A helical minibinder against NusB

The starting design is a 78-residue minibinder that lays two helices against NusB, a transcription antitermination protein from Ferrovibrio.

Target sequence: MSDGGQRRGARTDRPAGRRSVARLFAVQALYEIEFGGTNPEAVIADFRTNRQSEEIEGVQMREADADWFAEVVRGVARQQAEVDRVIKDAMPRVDALDRMEAILRYALRCAAYEIIARIDVPATTVIDEYLGIVRAFFGPREIKLANGVIDAVARKLRPGEFTA

Starting design: NKKKEKLLKKVLRLFRLLFIIEQRIRRLKKKKKNNKNSSEDEEKLKKAEKKKKKALRLFNPAMDLAYTLQKKKKKKKK

The predicted pose of the binder on its target:
Amino acid sequence: MSDGGQRRGARTDRPAGRRSVARLFAVQALYEIEFGGTNPEAVIADFRTNRQSEEIEGVQMREADADWFAEVVRGVARQQAEVDRVIKDAMPRVDALDRMEAILRYALRCAAYEIIARIDVPATTVIDEYLGIVRAFFGPREIKLANGVIDAVARKLRPGEFTA
Amino acid sequence: NKKKEKLLKKVLRLFRLLFIIEQRIRRLKKKKKNNKNSSEDEEKLKKAEKKKKKALRLFNPAMDLAYTLQKKKKKKKK
Repeated sequence: MSDGGQRRGARTDRPAGRRSVARLFAVQALYEIEFGGTNPEAVIADFRTNRQSEEIEGVQMREADADWFAEVVRGVARQQAEVDRVIKDAMPRVDALDRMEAILRYALRCAAYEIIARIDVPATTVIDEYLGIVRAFFGPREIKLANGVIDAVARKLRPGEFTA
Repeated sequence: NKKKEKLLKKVLRLFRLLFIIEQRIRRLKKKKKNNKNSSEDEEKLKKAEKKKKKALRLFNPAMDLAYTLQKKKKKKKK
């Protein structure tokens, strides 16, 4: 006999859902791939095997959406040239995406990939999610830059979501 | 290259710590903005912001070093 007592209170009180955790780990994994020289499929396989969330500061992180993690990591790694082209086209004053802090660069790459490939996710959701990650590491200037770039990417690739 | 491996582990742990601290800060600031925070919540917010500054002082140099080491590796790639 299964007890179907799902609690709605958990949704109103959770700061990071399974997909939000997956996005964080995807940014981390892409940095690790570049720094460590490992390949995306090896990182994805290891992630699927190791399912337990790390406890930090007495808080258990939610179990990441493993399929979403794999989607984002694989997508960015395989389509980096297109992803970078889209970002560079949206930058207000491009010096170089390559000169950005790595965390900012990978957050932008993941955001752009989702906007390109996951039309089932509202662009405003993608913007909010990746700004939440950027905010952890950077101040107002970088947050404003990331917001402007991701918003510009979203408006160019998904004008129908913004024409109102 | 145990030194590079240790640096990477440090960067990744600080990365996750900073995210957790930021989520806590955002939650507490939302309560404050909505006038629902307690004096305990205000103290928690100040402590979390102090922890974030402390973690960033460790994270930023570690990240800079990791980036620098990776740039040198790419220039030497055959």

All structures here are computed, and every statement about binding is a prediction from scoring a modelled interface, not a measurement.

The binder's first helix makes most of the contacts. Its F15, L18 and F19 cover a hydrophobic patch around target L24, I103, I133 and F137, while its R13 and R16 form salt bridges with target E54. The second helix runs past target F137, Y31 and F35. Each candidate mutates the running best, initially this design.

Candidate 1 makes R16->S and I20->H in the first helix. Besides its salt bridge, R16 touches target F25, and I20 rests on target I56 and M61. Predicted affinity falls. S16 hydrogen-bonds to target Q28 and H20 meets target V59 and M61, which apparently does not repay the lost charge pair and packing.

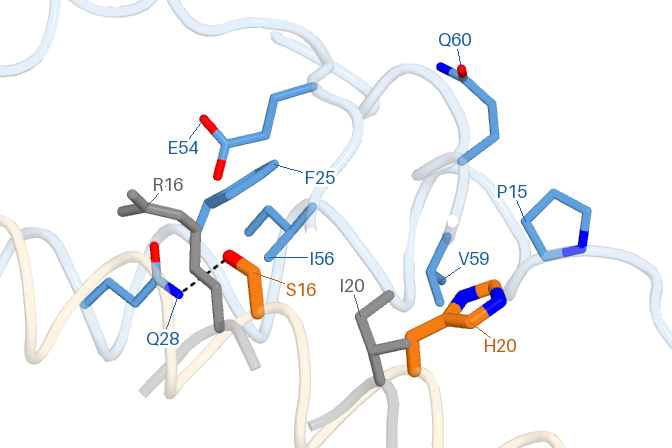
R16->S and I20->H, with old side chains gray, new ones orange, and target residues including F25, Q28, E54 and I56 blue. Here and below, any dashes link polar atoms that lie close in one sampled model; only those that persist from model to model count as bonds in the text.

Candidate 2 combines L12->F, R16->N and L17->I. L12 touches only target Q28, R16 pairs with target E54, and L17 lies on target I56 and E57. This one is superior by the score and becomes the running best. F12 spreads across target Q28, Y31, E32, F47 and R51. N16 hydrogen-bonds to target Q28 and contacts I56 and M61, while I17 keeps target I56. The ring plausibly fills space that leucine left open, though the three mutations share the credit.

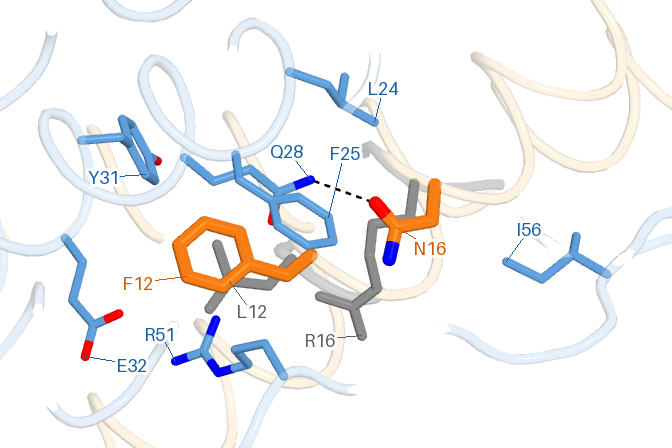
R16->N and L12->F among target F25, Q28, Y31, E32 and R51.

Candidate 3 tries N16->M, I20->E and Q23->S. N16 bonds to target Q28, I20 sits against target I56, V59 and M61, and Q23 has no stable partner. Predicted affinity drops sharply. The binder cannot be placed reliably, but removing a hydrogen-bonding amide and putting a charge beside nonpolar residues could both hurt.

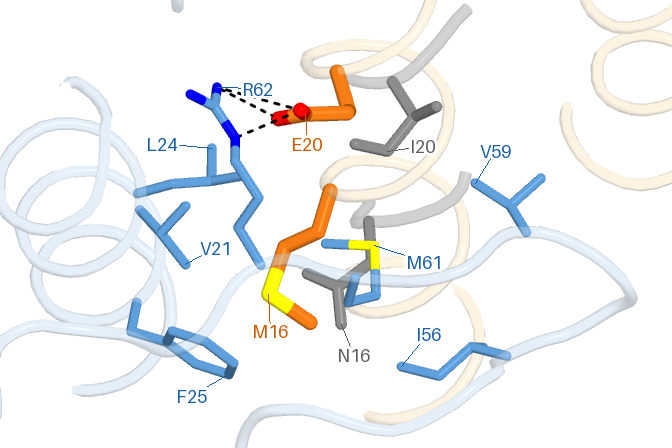
N16->M and I20->E near target F25, I56, V59 and M61.

Candidate 4 brings F12->H, E22->Y and, in the second helix, A66->M. F12 occupies the site around target Y31 and F47, E22 touches target R135 and A136, and A66 touches target F35. The set is predicted to be deleterious. H12 hydrogen-bonds to target R51 but loses Y31 and E32, Y22 keeps the same neighbours, and M66 adds target Y31. The smaller, polar ring at 12 may cover its site less well.

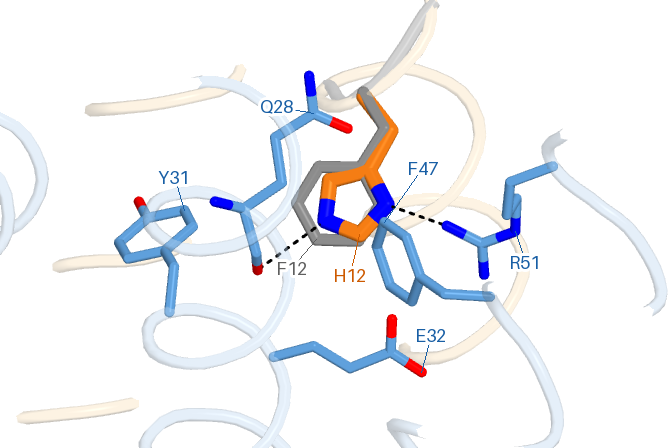
F12->H with target Q28, Y31, E32, F47 and R51.

Candidate 5 carries L8->A, F12->L and E22->D. L8 and F12 both lean on target Y31 and E32, and E22 lies by target R135 and A136. It is expected to be a far weaker binder. No dependable placement emerges; shrinking two neighbouring hydrophobic side chains probably strips packing from that end of the helix.

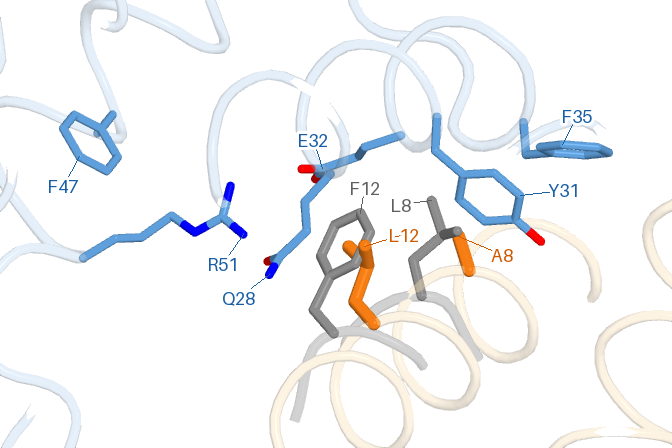
F12->L and L8->A beside target Y31, E32, F35 and F47.

Candidate 6 makes F12->E, F19->R and K51->R. F12 sits in its aromatic site, F19 covers target A16, L24 and I133, and K51, on the second helix, pairs with target E57. It is far inferior by the score. The model offers no trustworthy contacts, but burying charges in place of two phenyl rings is a likely cost.

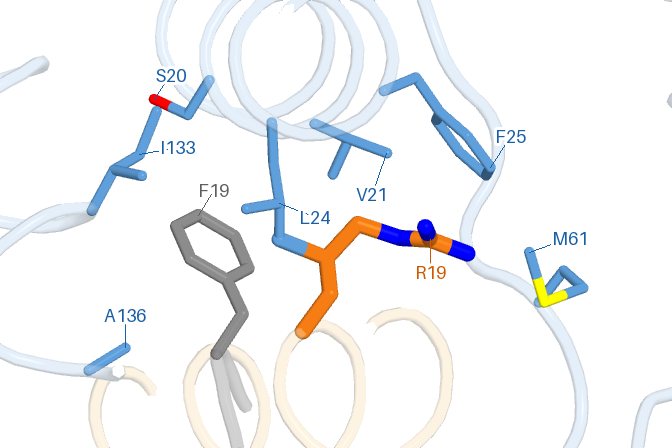
F19->R facing target S20, L24, I133 and A136.

Candidate 7 changes each helix with I21->L and A66->H, where the old residues touch target E57 and F35, respectively. Predicted affinity rises, and both mutations are carried forward. L21 stays on target E57, H66 lies against target Y31 and hydrogen-bonds to it, and binder Y67 picks up target F35. These new contacts are the likelier explanation, although neither mutation is tested alone.

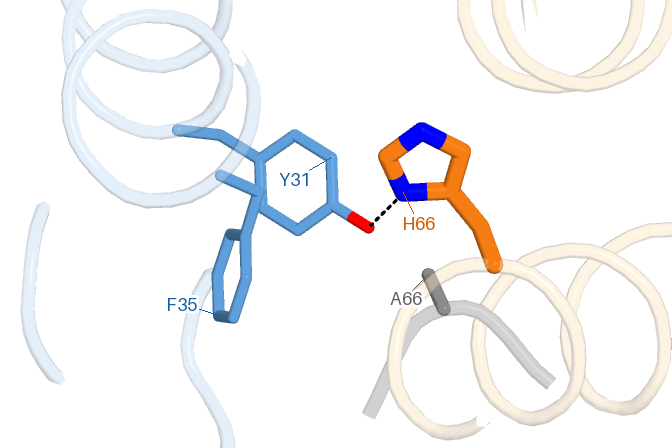
A66->H next to target Y31 and F35.

Candidate 8 pairs F12->E with L18->V. F12 contacts target Q28, Y31, E32 and F47, and L18 contacts target F137. The result is expected to be a weaker binder. V18 still reaches target F137 and adds A136, but E12 packs only against target Q28 and lies near target E32, suggesting repulsion on top of lost packing.

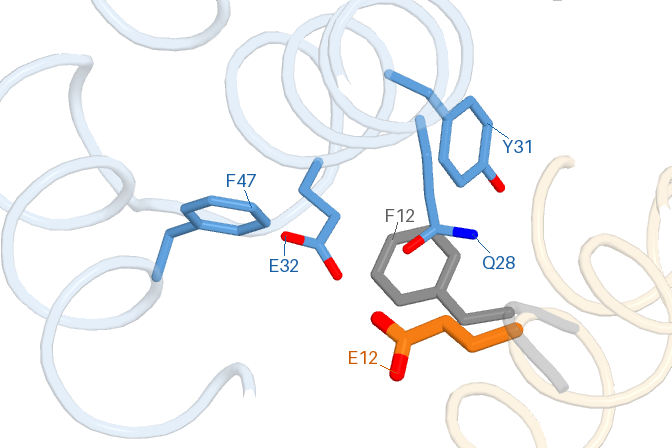
F12->E amid target Q28, Y31, E32 and F47.

Candidate 9 tries F12->Q at the same site, with L56->F, where the second helix meets target F137. Predicted affinity falls. F56 keeps that partner, while Q12 only grazes target Q28, and binder L8 and F15 lose target Y31 and V27, respectively. Glutamine is uncharged, so the missing ring seems to matter even without repulsion.

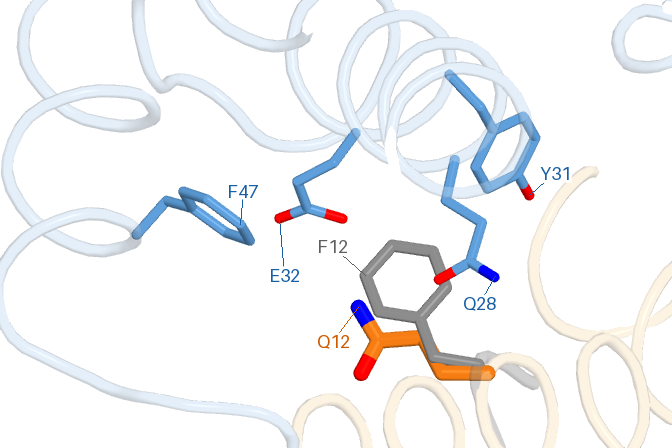
F12->Q with target Q28, Y31, E32 and F47.

Candidate 10 combines E22->Q, R27->K and F59->Y. E22 adjoins target R135 and A136, R27 holds the target loop at T12 and D13, and F59 touches target I103 and F137. The set is predicted to be neutral and is not kept. Q22 has the same partners, K27 bonds to the backbone of target R14 instead of T12, and Y59 retains target F137. These conservative swaps seem tolerated despite some lost packing.

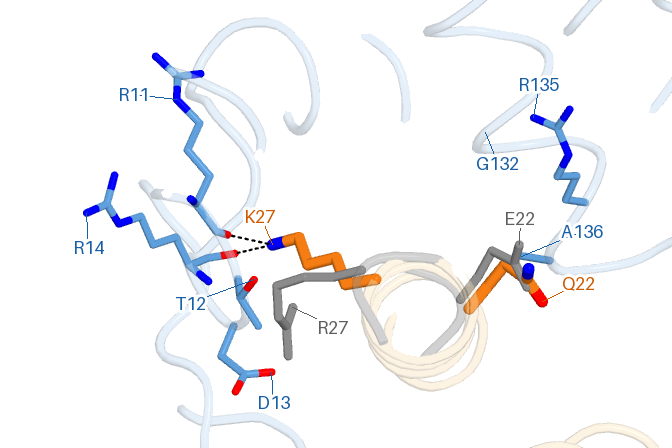
R27->K and E22->Q near target T12, D13, R14, R135 and A136.

Candidate 11 makes L8->M, F12->L and R24->L. L8 and F12 share target Y31 and E32, while R24 forms salt bridges with target D13 and E57. It is inferior by the score. M8 preserves its contacts, but L12 reaches only target Q28 and L24 finds no lasting partner. Either loss could account for the decline.

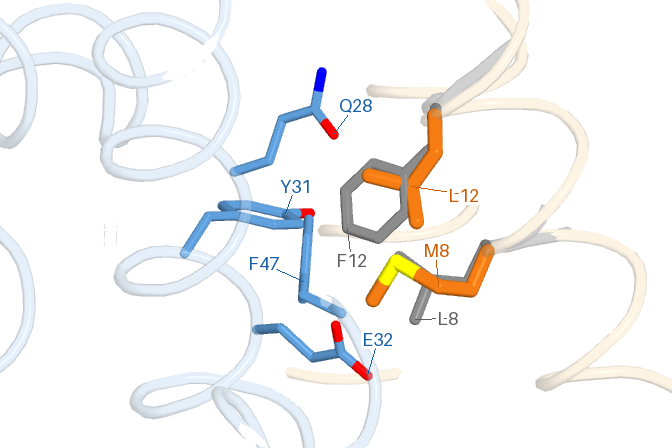
F12->L and L8->M against target Q28, Y31, E32 and F47.

Candidate 12 introduces F12->Q, F19->M and F59->E. F12 lies by target Y31 and F47, F19 by target L24 and I133, and F59 by target I103 and F137. Predicted affinity falls steeply. The binder shifts: Q12 hydrogen-bonds to target E32 and M19 stays on the hydrophobic patch, but E59 disengages and binder M63 leaves target Y31 and I103. Together, the rings probably help seat the helices.

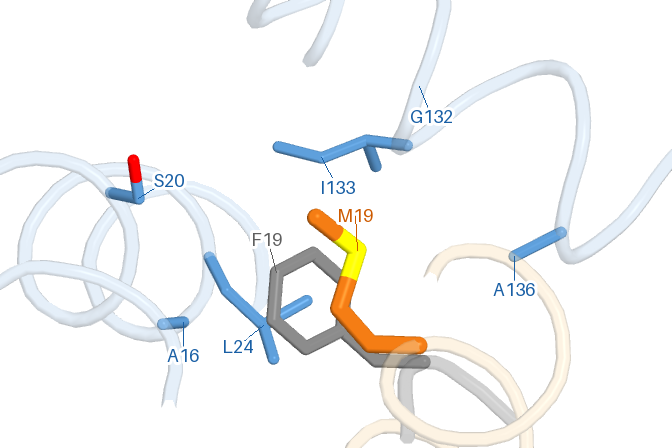
F19->M among target A16, L24, G132 and I133.

Candidate 13 carries F12->V, N16->T and K74->L. F12 and N16 both engage target Q28, while K74 merely brushes target E34. The combination is predicted to be strongly deleterious. There is no reliable complex to inspect, but short, beta-branched residues may both lack reach and suit the helix poorly.

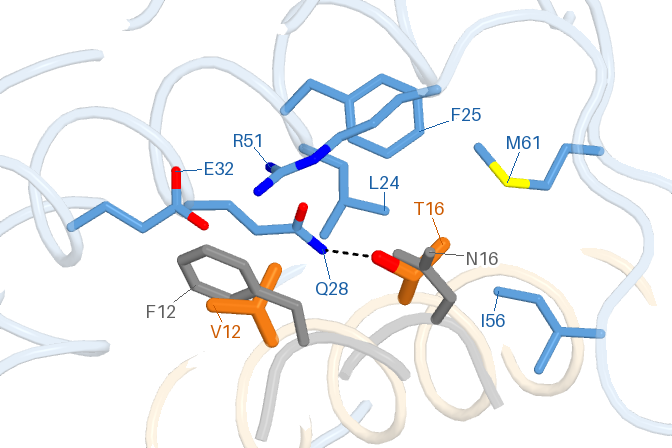
N16->T and F12->V around target Q28, E32, I56 and M61.

Candidate 14 makes F15->M, E22->S and K51->Q. F15 contacts target L24, V27, Q28, I103 and F137, E22 touches target R135 and A136, and K51 pairs with target E57. It is expected to be a stronger binder and becomes the running best. M15 keeps target Q28, I103 and F137, S22 keeps target A136, Q51 loses the salt bridge, and binder F19 gains target S20. Contacts are mostly lost, so they do not explain the gain; flexible methionine may let the helix settle more comfortably.

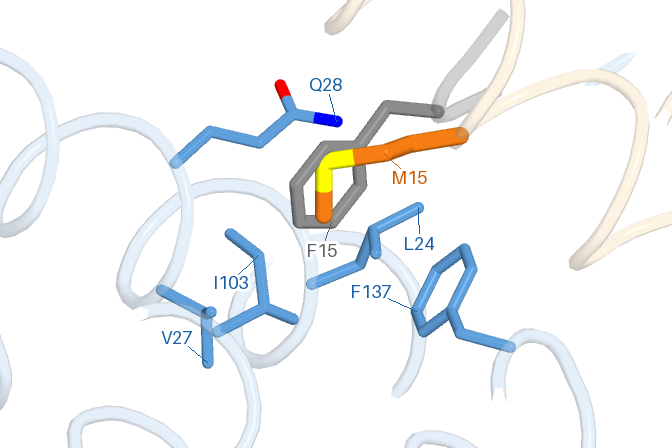
F15->M with target L24, V27, Q28, I103 and F137.

Candidate 15 combines F12->L, I20->H and L56->F. F12 fills its usual site, I20 rests on target V59 and M61, and L56 on target F137. It proves inferior by the score. L12 makes a backbone hydrogen bond with target Q28 but gives up Y31, E32 and F47, H20 keeps only target V59, and F56 gains no partner. Thinner packing along the first helix is the probable cause.

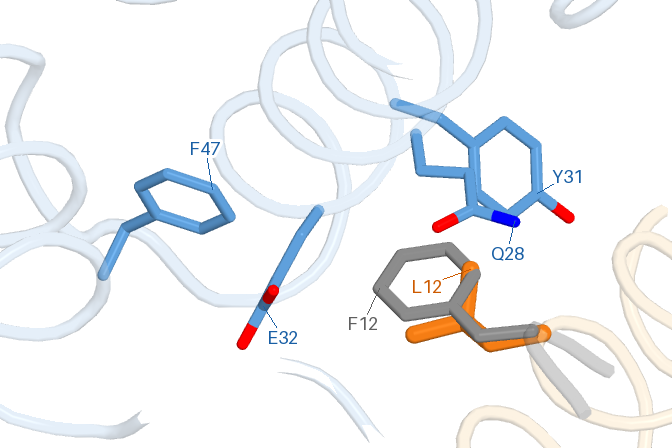
F12->L beside target Q28, Y31, E32 and F47.

Candidate 16 tries N16->W, S22->L and H66->M. N16 and H66 hydrogen-bond to target Q28 and Y31, respectively, and S22 touches target A136. A much weaker binder is predicted. W16 spreads over target V21, L24, F25 and M61, L22 adds target R135, and M66 adds target F35. Yet both hydrogen bonds vanish, binder F12 loses target F47, and binder K52 leaves target R135 and A136. The added bulk may disturb the surrounding fit.

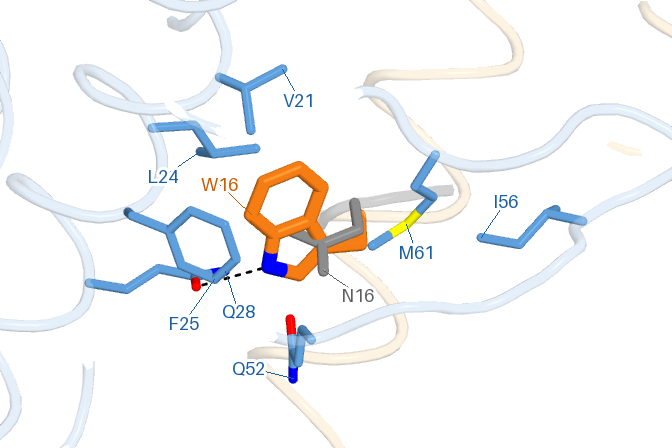
N16->W near target V21, L24, F25, Q28 and M61.

Candidate 17 makes I20->H, K30->R and N34->R. Only I20 has steady partners, target V59 and M61. Predicted affinity is essentially unchanged, so the running best stands. H20 just skims target I56 and neither arginine engages. Position 20 apparently tolerates histidine, hinting that the accompanying mutations mattered more in candidates 1 and 15.

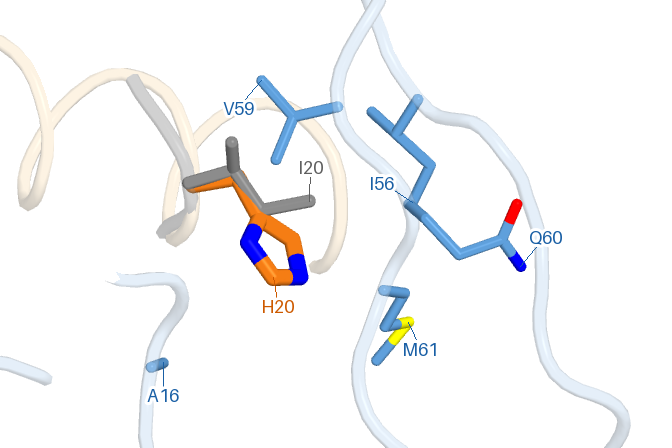
I20->H alongside target I56, V59 and M61.

Candidate 18 brings Q23->D, K30->R and M63->K. Q23 and K30 make no persistent contact, while M63 lies on target Y31 and I103. The set is predicted to be neutral and is not carried forward. D23 hydrogen-bonds to the backbone of target A16. K63 loses target Y31 but keeps I103 and forms a salt bridge with target E101, perhaps an even trade.

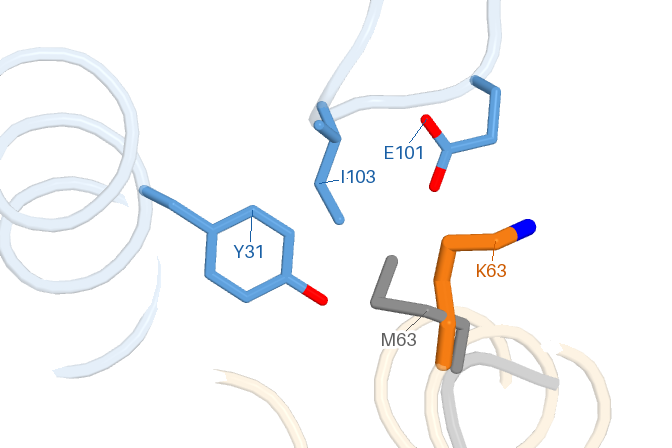
M63->K with target Y31, E101 and I103.

The overall best is candidate 14, carrying L12->F, F15->M, R16->N, L17->I, I21->L, E22->S, K51->Q and A66->H. It is far superior to the start by the score, and its interface is modelled with confidence.

Final design: NKKKEKLLKKVFRLMNILFILSQRIRRLKKKKKNNKNSSEDEEKLKKAEKQKKKALRLFNPAMDLHYTLQKKKKKKKK

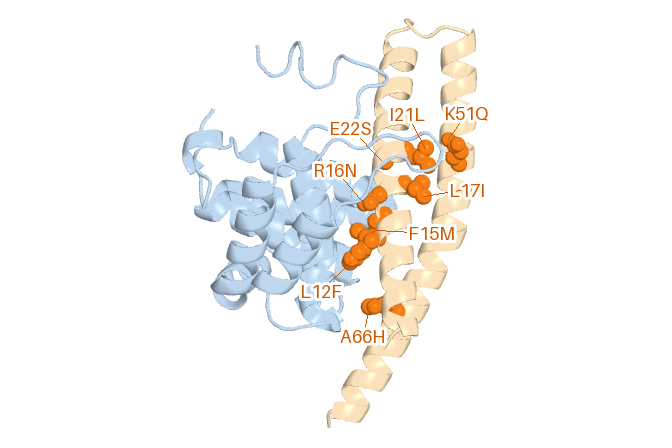
The final complex, with the target pale blue, the binder pale orange, and side chains that differ from the start as orange spheres.

The predictions favor phenylalanine at binder position 12, against target Q28, Y31, E32 and F47. Every candidate replacing it scores worse, though always with other mutations present. They also favor designs with asparagine at 16 and histidine at 66, hydrogen-bonding to target Q28 and Y31. Nonpolar binder residues complete the interface: L8 on target Y31, I17 on target I56, and M15, L18, F19, L56 and F59 across the patch formed by target L24, I103, I133 and F137.

Binder positions 20, 22, 27 and 63 appear more forgiving, and the salt bridge from 51 seems dispensable. The predictions argue against combinations that put smaller or polar residues at 12, charges at 19 or 59, or nonpolar bulk in place of the hydrogen-bonding side chains at 16 and 66.